Designing a minibinder for an Oceanospirillaceae cupin protein

The target is a cupin domain-containing protein from Oceanospirillaceae, and the sequence used here may be just one domain of it. Its binding site spans strands and loops, mixing aromatic and other nonpolar side chains with many acidic ones.

Target sequence: MTTVLRLTETPATDLVPADGASAGNPMEGVSELFESDQHSAFAGSWYCSQGQITVEDYPFDEVCFITEGKVGITDLDSGVEEIFTAGQAFICRKGTNLLWTVYEDTRKYYVGMPAK

The starting design is a 93-residue minibinder: GKRESLSLAYEYRGYIVEAVARGDDFRIFIEDLRRGEVREIRKEDLSPALKRKYGILERRAARLLENPNPREALFFKYGLIDFAFNYVEELEQ

The binder meets the target through helix 1, helix 2 and the loop between them. All structures and binding effects here are computed, with no experimental measurement behind them. Each round tests a substitution against the working design, meaning the best design so far.

1. What happens when R52K replaces arginine with lysine in binder helix 1? Predicted binding is about the same. The arginine only grazes target D57 and N97, and the lysine finds no lasting partner, so there seems to be little to lose. Binder L74 gains a contact with target Y110, but the starting sequence remains the working design.

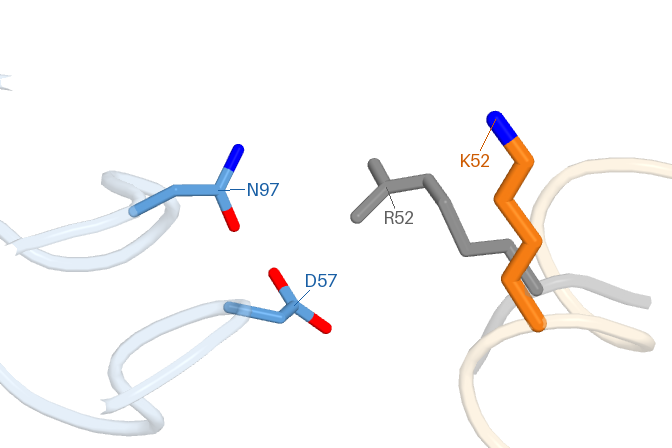
R52K near target D57 and N97, with the old side chain in gray, the new one in orange and target residues in blue. These views use one predicted model apiece and draw its polar contacts as dashes; some don't hold up in repeat predictions, and the text doesn't count them.

2. How does N86K, which adds a positive charge to helix 2, fare? It is computed to be neutral and is not kept. The asparagine has no consistent contact with the target, while the lysine lies near target K94. Like charges repel, but this pairing carries no evident cost.

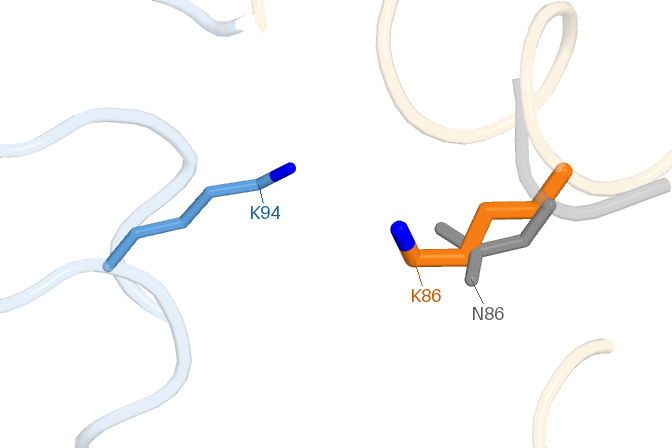
N86K shown with target K94.

3. Does F85Y, adding a hydroxyl to a ring in helix 2, matter? The two designs are about level by the score. Neither ring holds a contact with the target, which probably explains the tie, although binder R71 gains a salt bridge to target D19. The working design keeps F85.

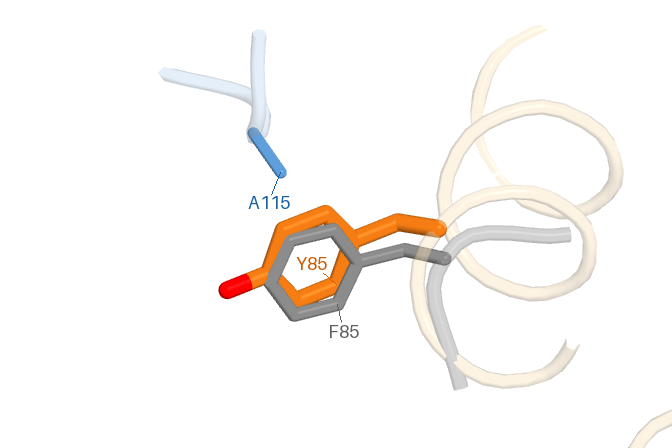
F85Y shown with target A115.

4. What does one extra methyl group in helix 2, from G79A, do? It is computed to be favorable, and A79 enters the working design. Glycine and alanine both just brush target P59, while binder R60 trades its salt bridge with target D19 for a hydrogen bond to the backbone of target E56. These contacts do not clearly explain the gain. Alanine favors helices more than glycine does, so it may steady helix 2.

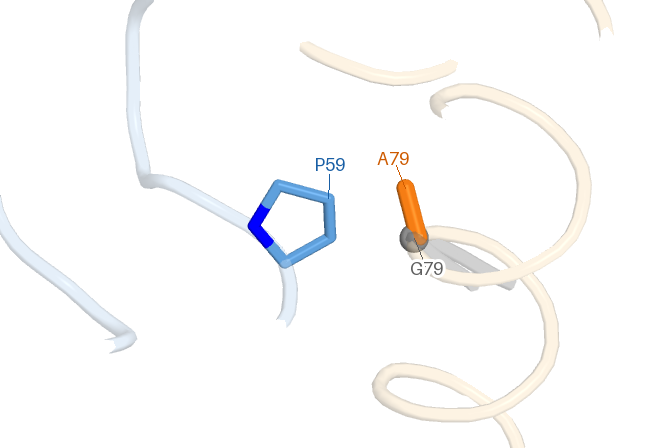
G79A beside target P59.

5. What follows when K53R exchanges one positive residue for another in helix 1? Predicted binding is far weaker, so K53 stays. The lysine forms a salt bridge with target D57, whereas the arginine loses it and sits near the like-charged target K94. Binder I56 and R59 also lose their hold on target E56, while helix 2 gains contacts with target V30 and E32. The binder appears to shift, suggesting that charge alone is not enough here.

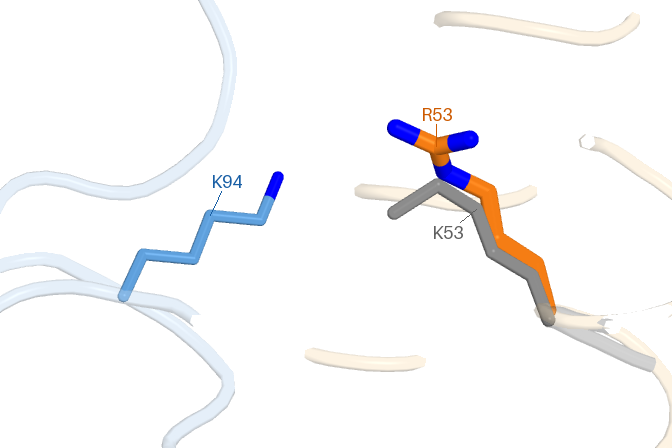
K53R near target K94, with the old binder laid onto the new pose.

6. How does the design respond to E72H, a histidine for a glutamate in helix 2? The substitution is expected to reduce affinity and is dropped. The glutamate rests against target D19 despite their shared negative charge. Histidine keeps that packing and adds hydrogen bonds to the D19 backbone and to target E28, and binder R60 regains its bridge to D19. These apparent gains leave the loss unexplained.

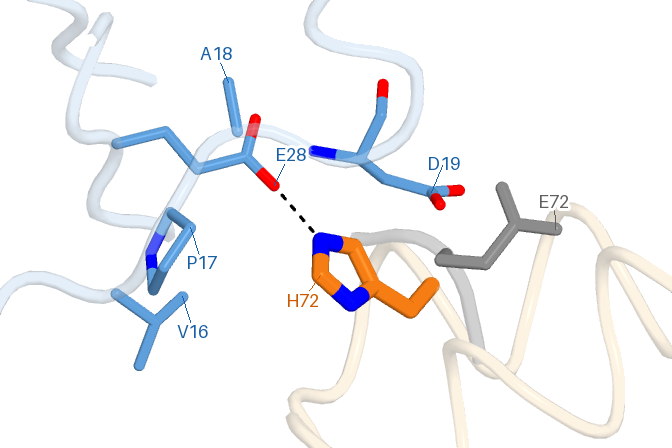
E72H among target V16, P17, A18, D19 and E28.

7. What is the effect of R71M, which puts a nonpolar chain near the start of helix 2? It is computed to be strongly unfavorable, and R71 is retained. Arginine lies against target E28 and V30, forms a salt bridge with E28 and hydrogen-bonds to the backbone of target D19. Methionine preserves the packing and reaches target W46, but makes neither polar interaction, which is the likely reason for the loss.

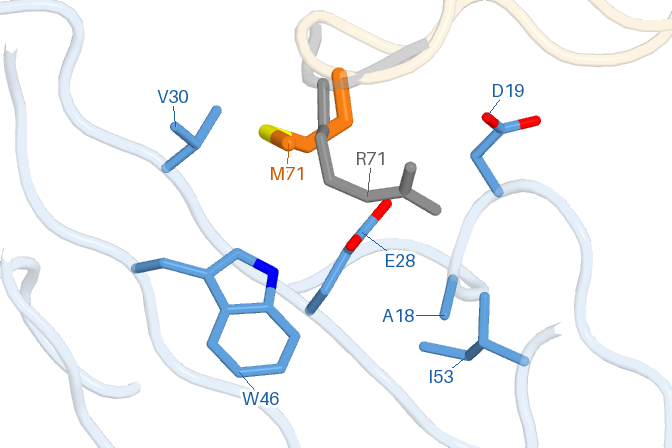
R71M among target A18, D19, E28, V30, W46 and I53.

8. What about N69R, in the binder loop between the helices? The variant is far inferior by the score, so N69 remains. Asparagine touches target V16 and D19 and hydrogen-bonds to target E28 and the backbone of target P17. Arginine holds on to V16 and P17 but loses D19 and E28. Even among acidic residues, a short amide that fits seems to be worth more than a long, positive chain.

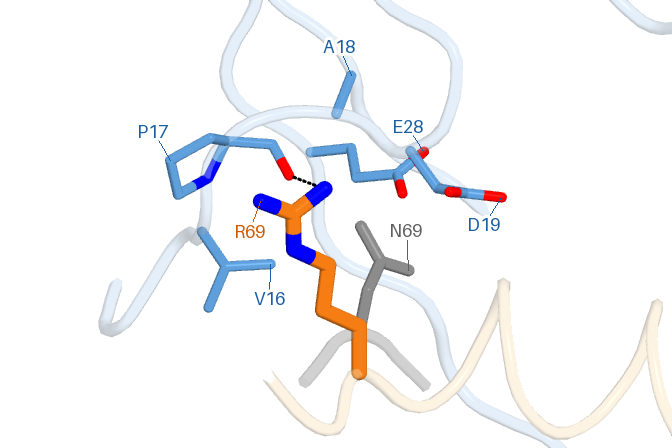
N69R with target V16, P17, A18, D19 and E28.

9. What comes of shortening a helix 1 side chain with R60A? Predicted binding is weaker, and the working design keeps R60. The arginine donates a hydrogen bond to the backbone of target E56, while alanine makes no lasting contact. Binder R63 also stops resting on target D19. Losing these links plausibly loosens helix 1 from the target.

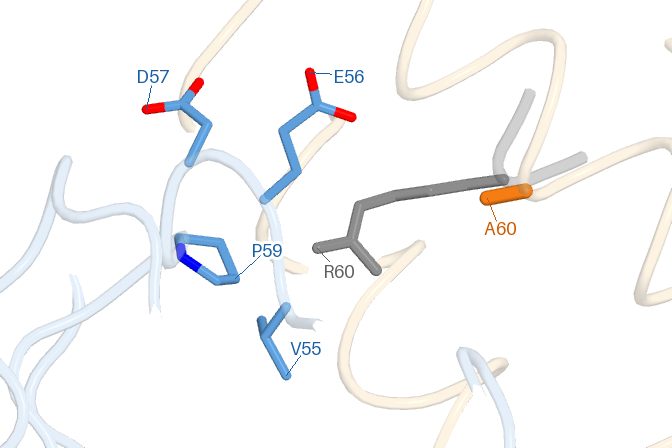
R60A with target V55, E56, D57 and P59.

10. Does L74Y, bringing an aromatic ring to helix 2, change anything? Affinity is expected to stay about the same, so L74 stays. Leucine leans on target F42, and tyrosine extends that contact to target V30, E32, F60 and Y110. The broader footprint brings no predicted benefit, perhaps because accommodating the larger, more polar side chain offsets the added packing.

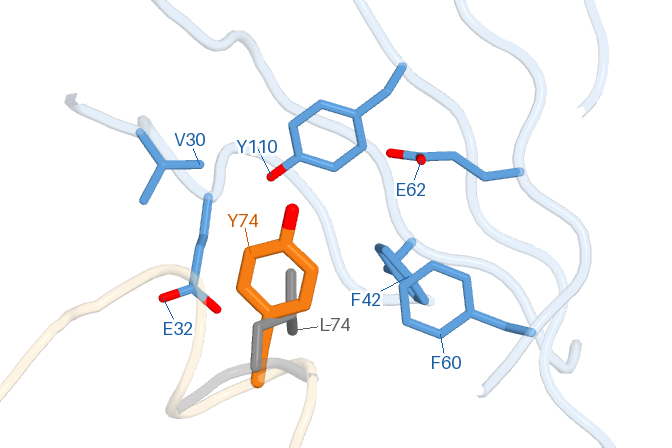
L74Y among target V30, E32, F42, F60, E62 and Y110.

11. How does F75I, a branched side chain for a ring in helix 2, compare? It is inferior by the score and is set aside. Phenylalanine spreads across target V55, Y58, P59 and F60, whereas isoleucine reaches only P59. Both are hydrophobic, so the loss probably reflects the shorter reach of isoleucine over this nonpolar patch.

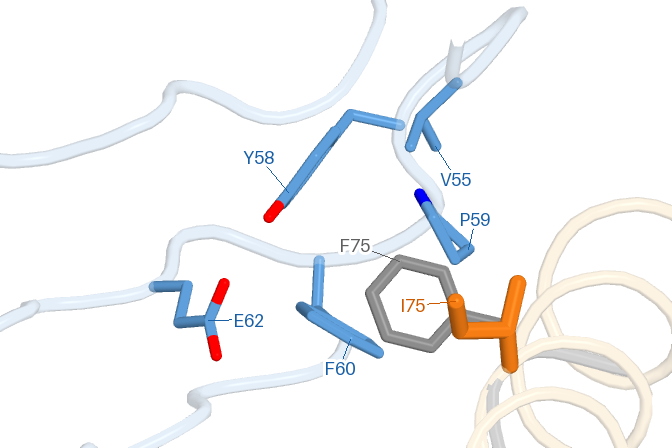
F75I with target V55, Y58, P59, F60 and E62.

12. What does I81Y do, further along helix 2? Predicted binding is essentially unchanged, and I81 is kept. Neither isoleucine nor tyrosine engages the target consistently, so the larger ring apparently has nothing to add to the interface.

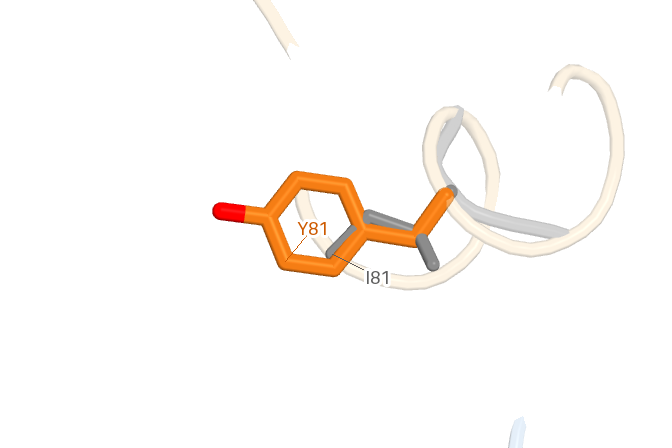
I81Y, with no target residue close enough to be drawn.

13. What if E72L makes binder position 72 nonpolar? The substitution is computed to be neutral and is not carried forward. Leucine lies against target D19 as glutamate does, but without the like charge. Binder P70 gains a contact with target V30, while binder R71 loses its contact there and binder R63 leaves D19. Removing the negative charge does not seem sufficient on its own.

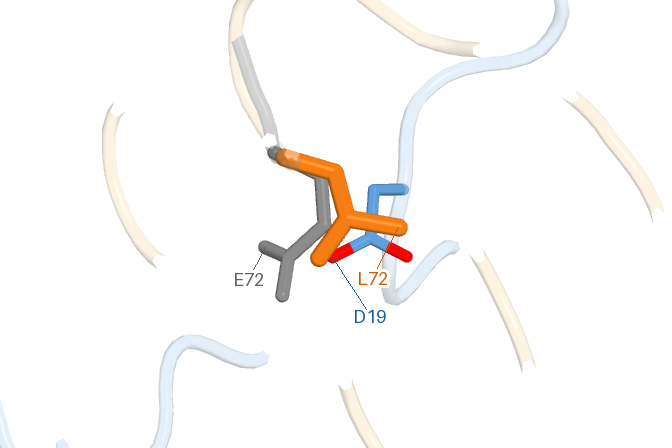
E72L beside target D19.

14. How does K53T, a short, uncharged residue in helix 1, turn out? It is expected to reduce affinity greatly, so K53 stays again. Threonine loses the salt bridge to target D57 and finds no other partner. Binder R52 and R59 pair with D57 instead, while binder I56 and R59 let go of target E56. As with K53R, the neighboring contacts rearrange, suggesting that this lysine helps hold helix 1 in position.

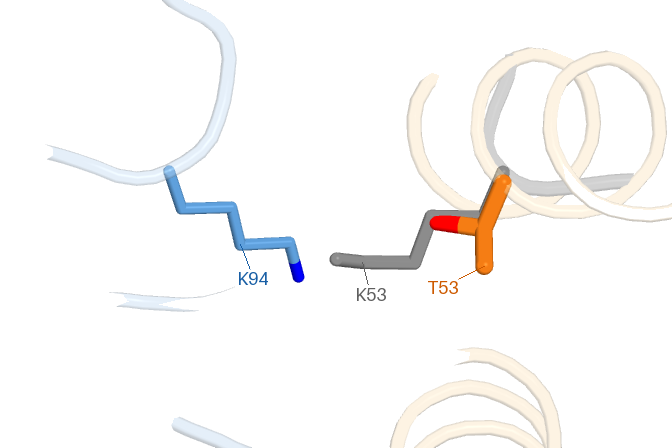
K53T near target K94, with the old binder laid onto the new pose.

15. What happens when E72G removes a helix 2 side chain altogether? Predicted binding is stronger, and G72 joins A79 in the working design. Where glutamate presses against target D19, glycine hardly meets it. Binder R60 regains its salt bridge to D19, and binder R63 shifts its packing from D19 to target G20. The R60 bridge also appears with histidine, so it cannot be the whole explanation. Since leucine is neutral and histidine unfavorable, the benefit may come from clearing both bulk and charge from beside D19.

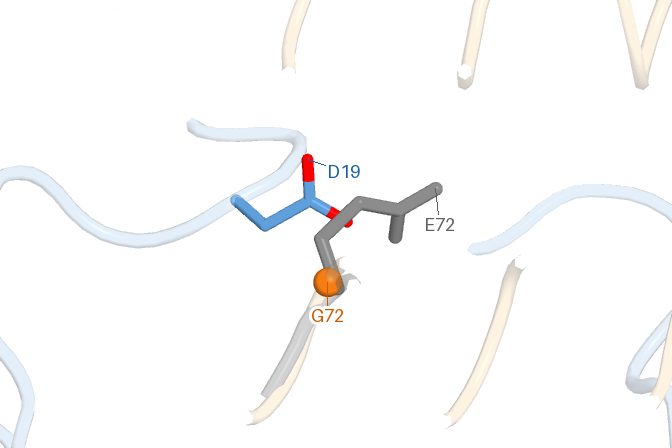
E72G beside target D19.

16. What does F75M, a flexible chain in place of the helix 2 ring, achieve? It roughly ties by the score, and F75 is retained. Methionine covers target V55, Y58, P59 and F60 just as phenylalanine does, which suggests, alongside F75I, that reach matters more than aromaticity. Binder N69 and R71 lose their packing with target V16 and V30, respectively, and binder Y78 loses its hydrogen bond to target E35, with no clear net cost.

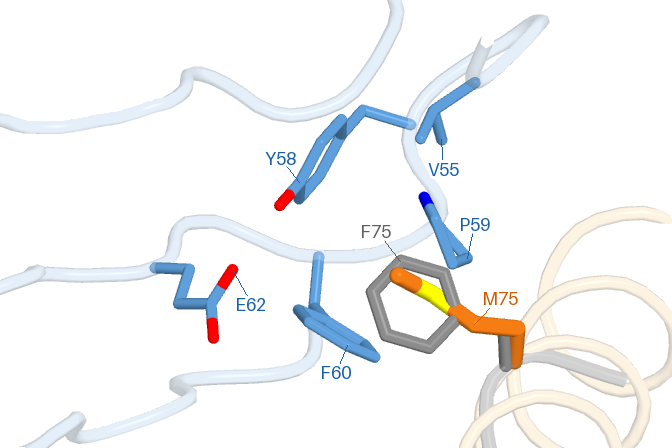
F75M with target V55, Y58, P59, F60 and E62.

The best design overall carries G79A and E72G. Its predicted binding is far stronger than that of the starting design, and its interface is modelled with confidence.

Final sequence: GKRESLSLAYEYRGYIVEAVARGDDFRIFIEDLRRGEVREIRKEDLSPALKRKYGILERRAARLLENPNPRGALFFKYALIDFAFNYVEELEQ

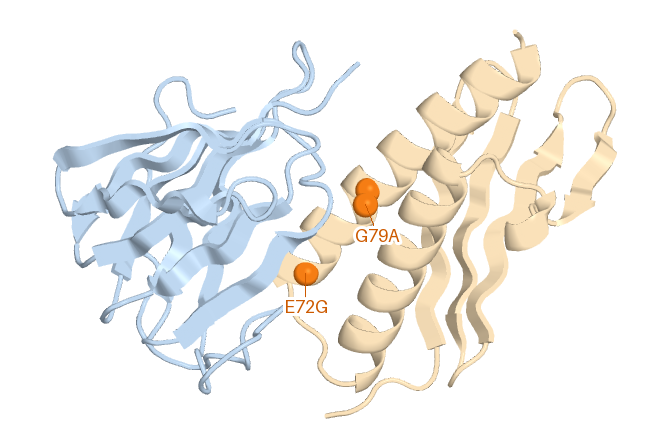
The whole final complex, with the target in pale blue, the binder in pale orange and the changes G79A and E72G as orange spheres.

What does this target want from a binder? The predictions favor well-placed polar side chains facing its acidic residues: lysine at binder position 53 for target D57, asparagine at 69 for target E28 and the P17 backbone, and arginine at 71 for target E28 and the D19 backbone. The substitutions tried at these positions bring the largest predicted losses, and arginine at binder position 60 also appears to contribute. Binder position 75 needs a nonpolar side chain long enough to span target V55, Y58, P59 and F60, such as phenylalanine or methionine. Binder Y78 lies against target F42, P59, F60 and P114, though no round tests its importance.

The predictions also favor alanine over glycine at binder position 79, and glycine at 72, beside target D19. They are indifferent to the substitutions tried at binder positions 52, 74, 81, 85 and 86. They argue against histidine at 72, isoleucine at 75, and trading a fitted salt bridge or hydrogen bond at 53, 69 or 71 for a side chain that merely offers positive charge or more packing.